Designing an antibody Fv against DicC

An aspartate, the second of an adjacent pair on a helix, marks this site on the DNA-binding transcriptional regulator DicC. It offers a binder both a negative charge and an accessible backbone. Every structure and binding outcome here is computed, with nothing measured in the lab.

Target sequence: MLKEDIAFIDDLGGTVSVAKACEITKGAVSQWRKNGIPKAQLKFLSLKFPIQYQQIYGDIELAEKSATESSGSPKPD

Starting Fv: VH: EVQLVQSGAEVKKPGSSVKVSCKASGGDFSYLRMSWVRQAPGQGLEWMGGIYPLFGTPNYAQKFQGRVTITADESTSTAYMELSSLRSEDTAVYYCARLGSIDDDDSGVFDSWGQGTLVTVSS VL: NFMLTQPHSVSESPGKTVTISCTRSSGSIDDDDVYWYQQRPGSAPTTVIYRNDNRPSGVPDRFSGSIDSSSNSASLTISGLKTEDEADYYCQSYDVSGALYVFGGGTKLTVL

Predicted complex (target, then binder):
Amino acid sequence: MLKEDIAFIDDLGGTVSVAKACEITKGAVSQWRKNGIPKAQLKFLSLKFPIQYQQIYGDIELAEKSATESSGSPKPD
Amino acid sequence: EVQLVQSGAEVKKPGSSVKVSCKASGGDFSYLRMSWVRQAPGQGLEWMGGIYPLFGTPNYAQKFQGRVTITADESTSTAYMELSSLRSEDTAVYYCARLGSIDDDDSGVFDSWGQGTLVTVSS
Amino acid sequence: NFMLTQPHSVSESPGKTVTISCTRSSGSIDDDDVYWYQQRPGSAPTTVIYRNDNRPSGVPDRFSGSIDSSSNSASLTISGLKTEDEADYYCQSYDVSGALYVFGGGTKLTVL
């Protein structure tokens, strides 16, 4: 989901803005444009900025949920 | 390098709707974050909402929630803003503008603007 | 949610320096970057300052931006004023947490 991660960084104000929010270097966030956002940082950002997260990832989550339900995969209990 | 060309001026009656188009060229339209900003005569700039065409989900300023619909048509590289239930205070120039990067460090600047579309609402 | 307040108008003579303020009503000016636009009559706005204090290519170095945390404000400073600088100037911030773009009310600069 590299293009979604790049779009998310941009919707959060760009590399410098995201680096400020995560309290890390802009160089680290620049690497995310190549490698994707690390899972822990993506979770943090999704909780802090749910509006932008939902706009970018919401349809992917719905599509993945629909495909899982079509394949008959049960939810764990 | 992104160029934005808007539809022509419109005269509307109160209670009607207007739909303004914004055709983009010079970039990958799916990635052009597009916003609509209006300016009443002699007044300042007011952000109305925007859309990221690749994802298709618009975002609206609270003031316009329920009256504005922003869409994007990737096949024609055109964004649209429709404002309903028009009133005289909606008389304004409506701009489309792209949120872009002057460099990789910034994505929050309106770096390309359409020429503006005058919408006049009069009885 | 915050507002950005600018003086309605400022004036100064050619060759002098003018400063246009942009005061944030709530939260810290340091929380969200500030952008400045020039708008000449009949034209769309153009960017003169981005991300607080950076100039786009082609903008003269007599334009500068700054942040003052103590007054909770940003400033656009134009030195060596020229008559062509006569325009409306807007500050803008992106409220990242609200996903909202906020413009200042605008300032009319008269050079005379």

Binder residues carry HC or LC for the heavy or light chain, and unprefixed residues belong to the target. Numbering is sequential along each chain, without an antibody scheme.

At the start, HC R33 forms a salt bridge with that aspartate, D11, while LC Y94 hydrogen bonds to its backbone. Each mutant is compared with the parent sequence, the best design so far, and its replacements carry forward only if the prediction improves.

The binder bearing T to E at HC position 57 and D to Y at HC position 106 is predicted to engage the target less tightly than the parent sequence does. HC T57 rests against Q55, whereas the glutamate lies near the acidic D59, so repulsion is a plausible cost. HC Y106 also gives up the aspartate's faint contact with G13.

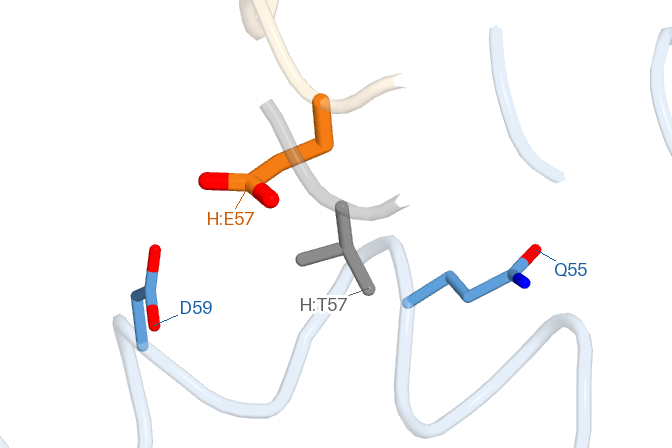
T to E at HC position 57, with the old side chain gray, the new one orange, and target Q55 and D59 blue. In every panel, a dashed line is a polar contact in that particular model; a bond that most other predictions lack is treated as absent in the text.

For the variant with L to G at HC position 54 and V to S at LC position 96, we'd expect binding on par with the parent sequence's. HC position 54 has no stable contact either way. The smaller LC S96 loses L12 but keeps F49 and its backbone hydrogen bond to Q52. New contacts, HC Y31 with K3 and HC Y52 with I56, may compensate.

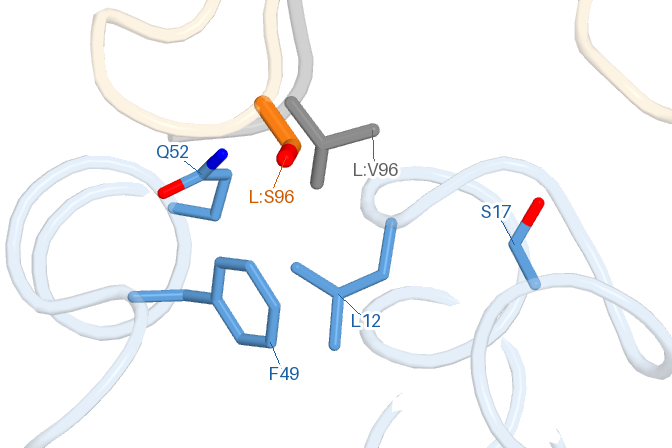
V to S at LC position 96, with target L12, S17, F49 and Q52.

With Y to E at HC position 31 and D to L at HC position 106, predicted affinity is diminished versus the parent sequence. HC position 31 only grazes K3 before and after, and HC L106 loses a marginal contact with G13. These small differences do not explain the decline.

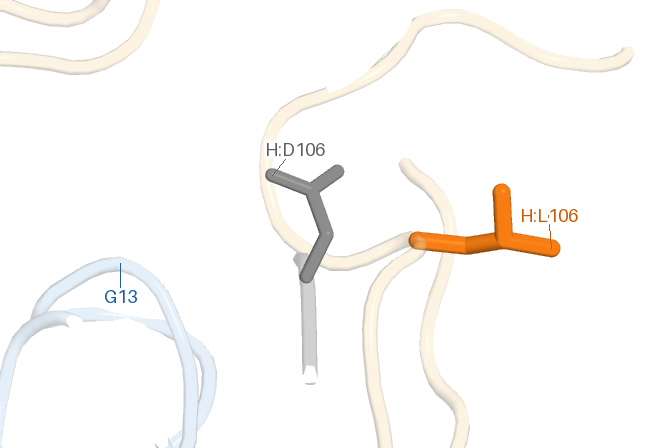
D to L at HC position 106, with target G13.

Looking at Y to L at HC position 31, T to G at HC position 57, G to P at HC position 108 and R to H at LC position 51, the predicted binding verdict is unfavorable. The proline settles against G13, but HC L31, HC G57 and LC H51 lose touch with K3, Q55 and V16, respectively. The losses may outweigh the gain.

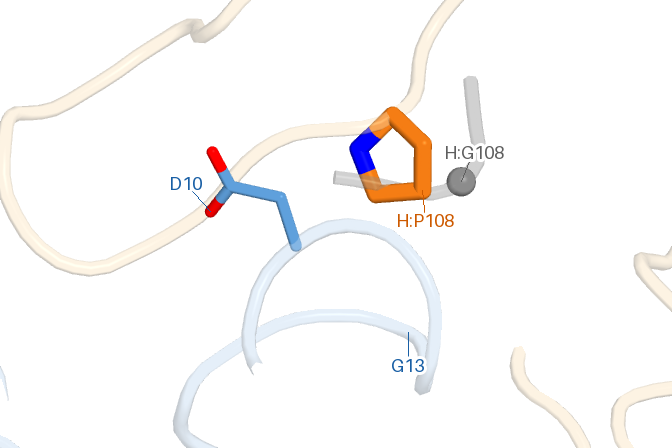
G to P at HC position 108, with target D10 and G13.

As I read the prediction, R to K at HC position 33 with S to T at HC position 107 is a non-event for binding. The lysine releases D10 but still pairs with D11. The threonine stays against D10 without the backbone hydrogen bond to G13, and LC R51 leaves V16. Keeping a positive charge beside D11 may be what matters.

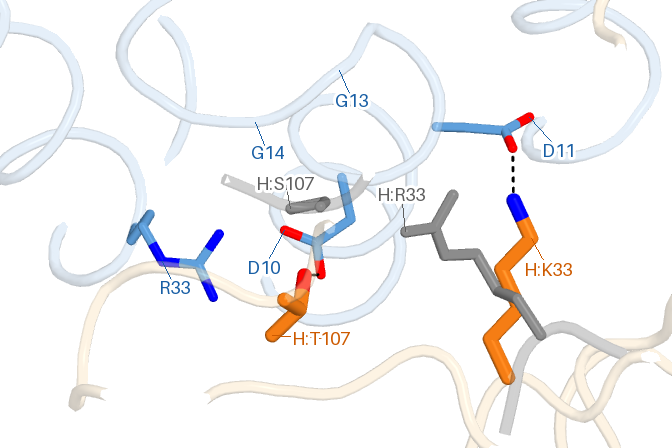
R to K at HC position 33 and S to T at HC position 107, with target D10, D11 and G13.

The binder bearing R to G at LC position 51 and G to Q at LC position 98 is modelled as engaging the target more tightly, and it becomes the parent sequence. The glycine gives up the arginine's contact with V16, and LC position 98 still only brushes I51. The benefit may be indirect, since HC D104 gains a backbone-to-backbone hydrogen bond with T15 and a contact with target R33.

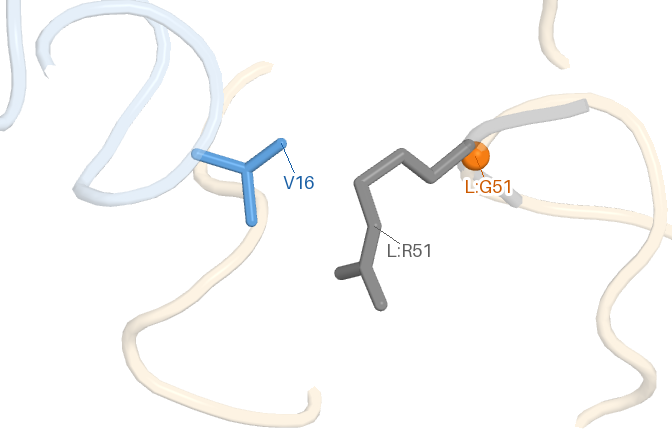
R to G at LC position 51, with target V16.

For the variant with D to E at HC position 104 and Y to R at LC position 94, we'd expect weaker binding than the parent sequence's. The longer glutamate adds a hydrogen bond to S30 and a salt bridge with target R33. However, LC R94 trades the tyrosine's hydrogen bonds to Q52 and the D11 backbone for one to S17, which may cost more than the glutamate gains.

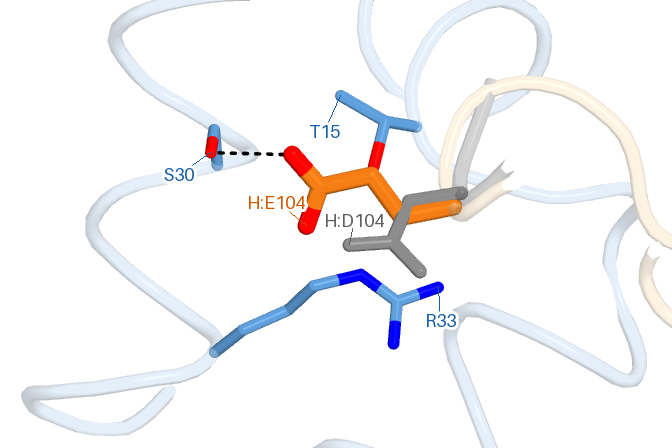
D to E at HC position 104, with target T15, S30 and R33.

With T to I at HC position 57, D to P at LC position 30, Y to H at LC position 94 and V to T at LC position 96, computed affinity falls below the parent sequence's. LC P30 and LC T96 preserve the existing contacts. HC I57 touches Q55 without the former backbone hydrogen bond, and LC H94 leans on L12 instead of bonding to D11 and Q52. Losing the tyrosine is again a suspect, though not the only one.

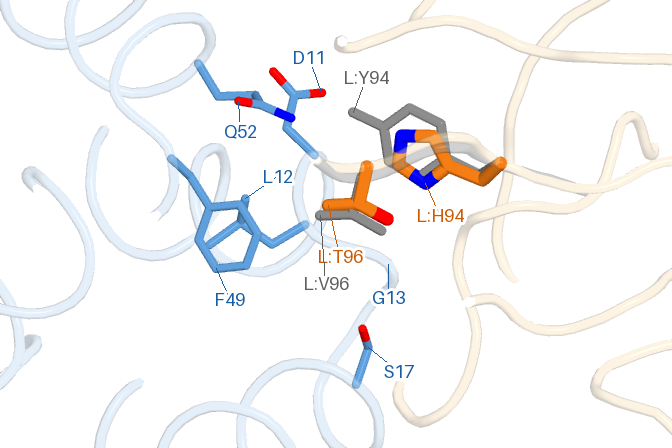
Y to H at LC position 94 and V to T at LC position 96, with target D11, L12, F49 and Q52.

Looking at T to K at HC position 57 and S to Q at HC position 101, the predicted binding verdict is favorable, and both replacements join the parent sequence. The lysine keeps hold of Q55 and forms a salt bridge with D59, where glutamate met a like charge. The glutamine hydrogen bonds to D10, whereas the shorter serine had no steady partner. Either or both could supply the gain.

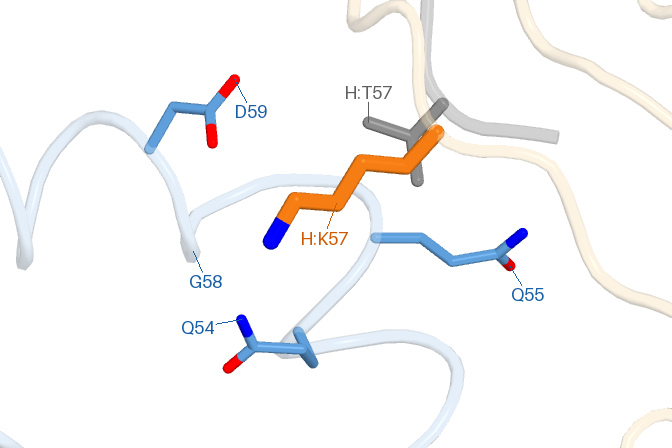
T to K at HC position 57, with target Q54, Q55, G58 and D59.

The way I see it, combining K to R at HC position 57, Q to R at HC position 101, D to G at HC position 106 and S to A at HC position 107 is a predicted loss for binding. HC R57 bonds to the backbones of Q55 and I56 but abandons D59. HC R101 pairs with D10 yet approaches the positive target R33, which may repel it. HC A107 loses the serine's hydrogen bonds to D10, G13 and G14, while HC position 106 remains peripheral.

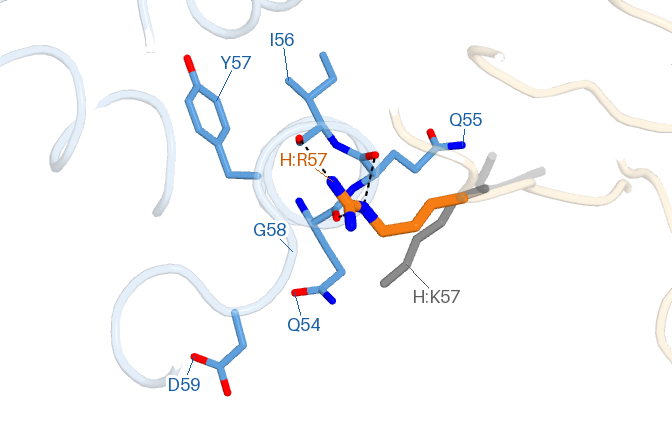
K to R at HC position 57, with target Q55, I56 and D59.

The binder bearing S to G at HC position 107, G to M at HC position 108, D to G at LC position 30 and Q to N at LC position 98 is predicted to engage the target more tightly, and it becomes the parent sequence. HC G107 retains only the backbone bond with G13, while the methionine lies against D11 from a previously idle position. LC G30 keeps its backbone bond to K20, and neighbouring LC D31 gains a salt bridge to that lysine. LC N98 stays marginal near I51. The gains apparently outweigh the losses, which include HC R33 leaving D10 and HC Y52 leaving A7.

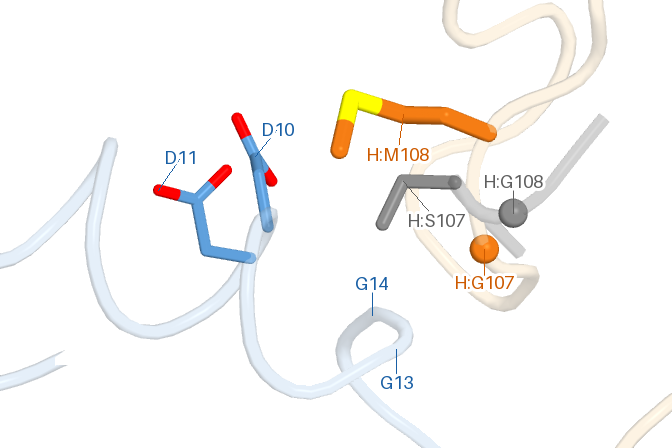
S to G at HC position 107 and G to M at HC position 108, with target D10, D11, G13 and G14.

For the variant with R to K at HC position 33 and M to I at HC position 108, we'd expect binding to be weaker than the parent sequence's. The lysine keeps the D11 salt bridge but loses the arginine's bond to the A7 backbone. The branched isoleucine meets D10 and G13 instead of D11, and HC Q101 loses D10. Lysine was tolerated earlier, so isoleucine may be the problem, although the background differs.

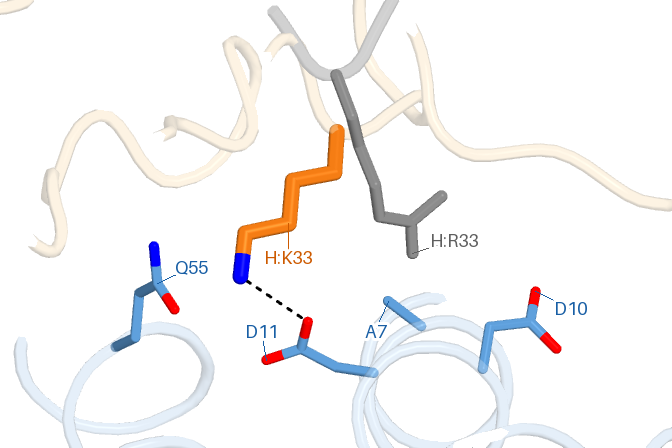
R to K at HC position 33, with target A7, D10, D11 and Q55.

With P to L at HC position 58 and G to E at HC position 107, predicted affinity is greatly diminished versus the parent sequence. The leucine preserves the backbone bond to Q55, but the glutamate touches V16 and forfeits the bond with G13. HC K57 switches from D59 to D11, and HC Q101 loses its hydrogen bond to D10, suggesting a disturbance across the interface.

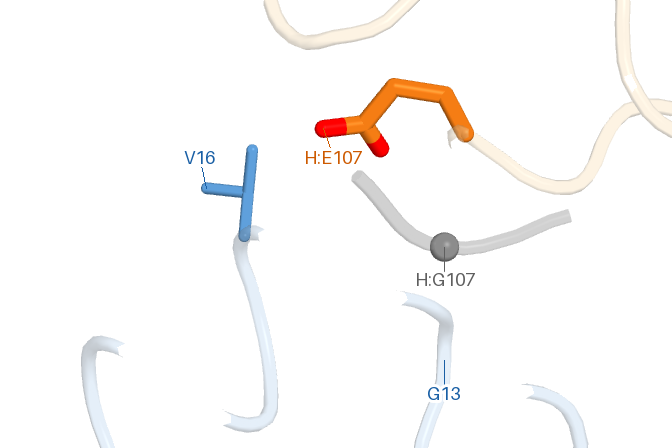
G to E at HC position 107, with target G13 and V16 and the old binder overlaid on the new pose.

Looking at K to A at HC position 57 and D to W at HC position 105, the computed binding verdict is neutral. The alanine holds Q55 but cannot pair with D59, and the tryptophan loses the aspartate's contacts with V16 and K26. New contacts elsewhere with K3, A7 and G14 may compensate, so the salt bridges to D59 and K26 do not appear indispensable.

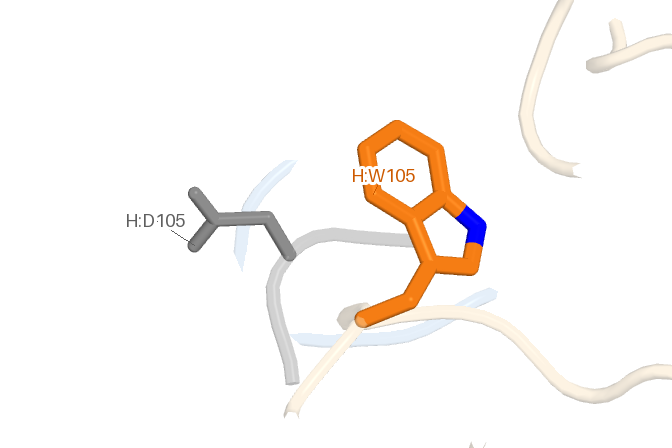
D to W at HC position 105, with the old binder overlaid on the new pose and no target residue near enough to draw.

As I read the prediction, combining R to F at HC position 33, L to Y at HC position 54, K to P at HC position 57 and Y to N at LC position 94 is a large loss for binding. The salt bridges to D11 and D59 disappear, LC N94 holds neither D11 nor Q52, and HC Y54 merely skims E4. The binder shifts on the target, plausibly because several polar anchors go at once.

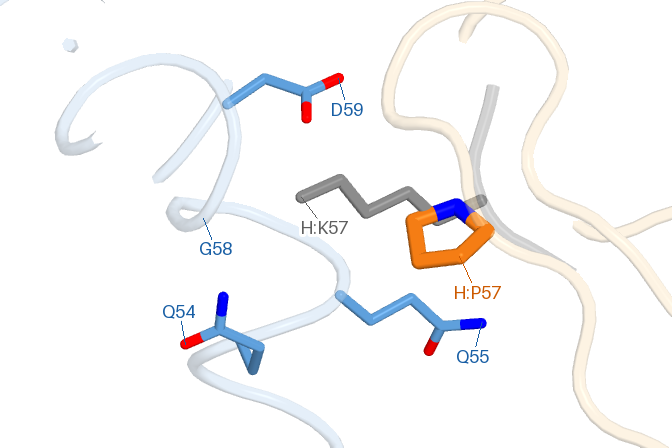
K to P at HC position 57, with target Q54, Q55, G58 and D59.

The binder bearing P to T at HC position 58 and G to D at LC position 30 is expected to engage the target far less tightly than the parent sequence does. LC D30 keeps the backbone bond to K20, but the threonine loses the one to Q55, and HC N59 also leaves Q55. Both mutants lacking this proline fare badly, so its rigid ring may set the local backbone shape, though neither tests it alone.

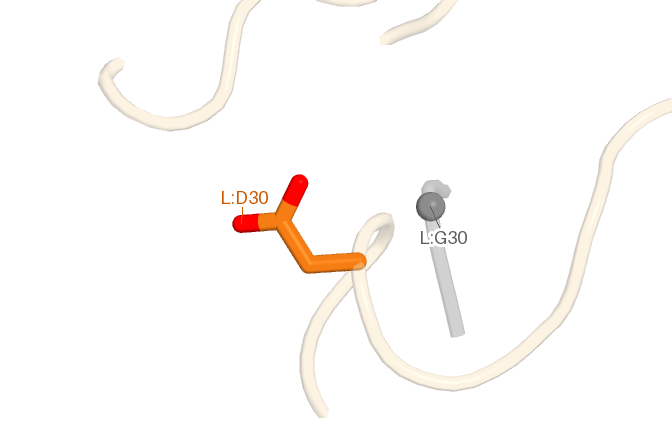
G to D at LC position 30, with no target residue near enough to draw.

For the variant with M to G at HC position 108 and G to D at LC position 30, we'd expect weaker binding than the parent sequence's. Both restore starting residues. The methionine's contact with D11 vanishes, and although LC D30 keeps the backbone bond to K20, LC D31 loses its salt bridge there. This supports the value of HC M108 and LC G30 as a pair without separating them.

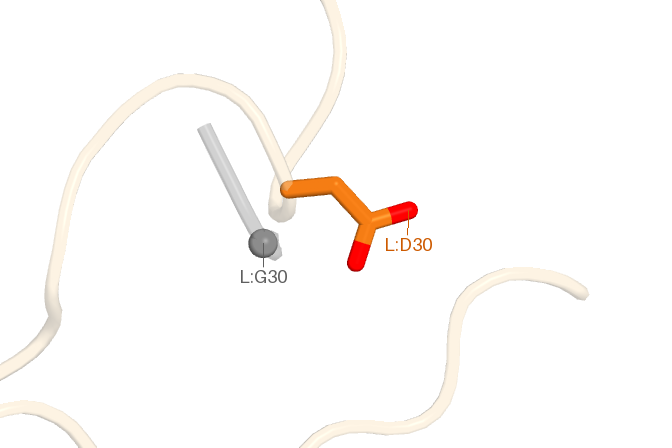
G to D at LC position 30, with no target residue close enough to show.

The best design overall carries HC K57, HC Q101, HC G107, HC M108, LC G30, LC G51 and LC N98. It is predicted to bind far better than the start, with a confidently modelled interface.

Final Fv: VH: EVQLVQSGAEVKKPGSSVKVSCKASGGDFSYLRMSWVRQAPGQGLEWMGGIYPLFGKPNYAQKFQGRVTITADESTSTAYMELSSLRSEDTAVYYCARLGQIDDDDGMVFDSWGQGTLVTVSS VL: NFMLTQPHSVSESPGKTVTISCTRSSGSIGDDDVYWYQQRPGSAPTTVIYGNDNRPSGVPDRFSGSIDSSSNSASLTISGLKTEDEADYYCQSYDVSNALYVFGGGTKLTVL

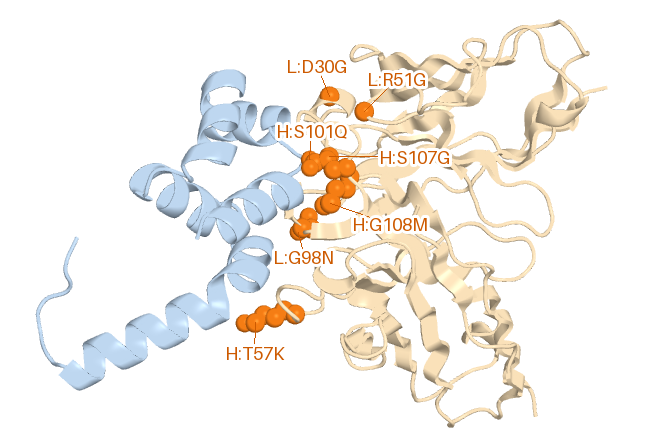
The final complex, with the target pale blue, the binder pale orange and side chains that differ from the start as orange spheres.

The predictions favor a binder that surrounds the target's acidic pair: a positive side chain at HC position 33 for D11, glutamine at HC position 101 for D10, methionine at HC position 108 against D11, and tyrosine at LC position 94 linking D11 to Q52. Nonpolar contacts flank this centre, with HC F55 on A7 and I56 and LC V96 on L12 and F49. Complementary charges suit the edges, where HC K57 meets D59, HC D104 meets target R33, HC D105 meets K26 and LC D31 meets K20, though not all are required.

They also favor proline at HC position 58 and glycine at HC position 107 and LC positions 30 and 51, with the caution that no replacement is tested alone. They argue against placing an acid beside D59 or an arginine beside target R33, putting a long charged side chain at HC position 107, and giving up LC Y94 or HC P58.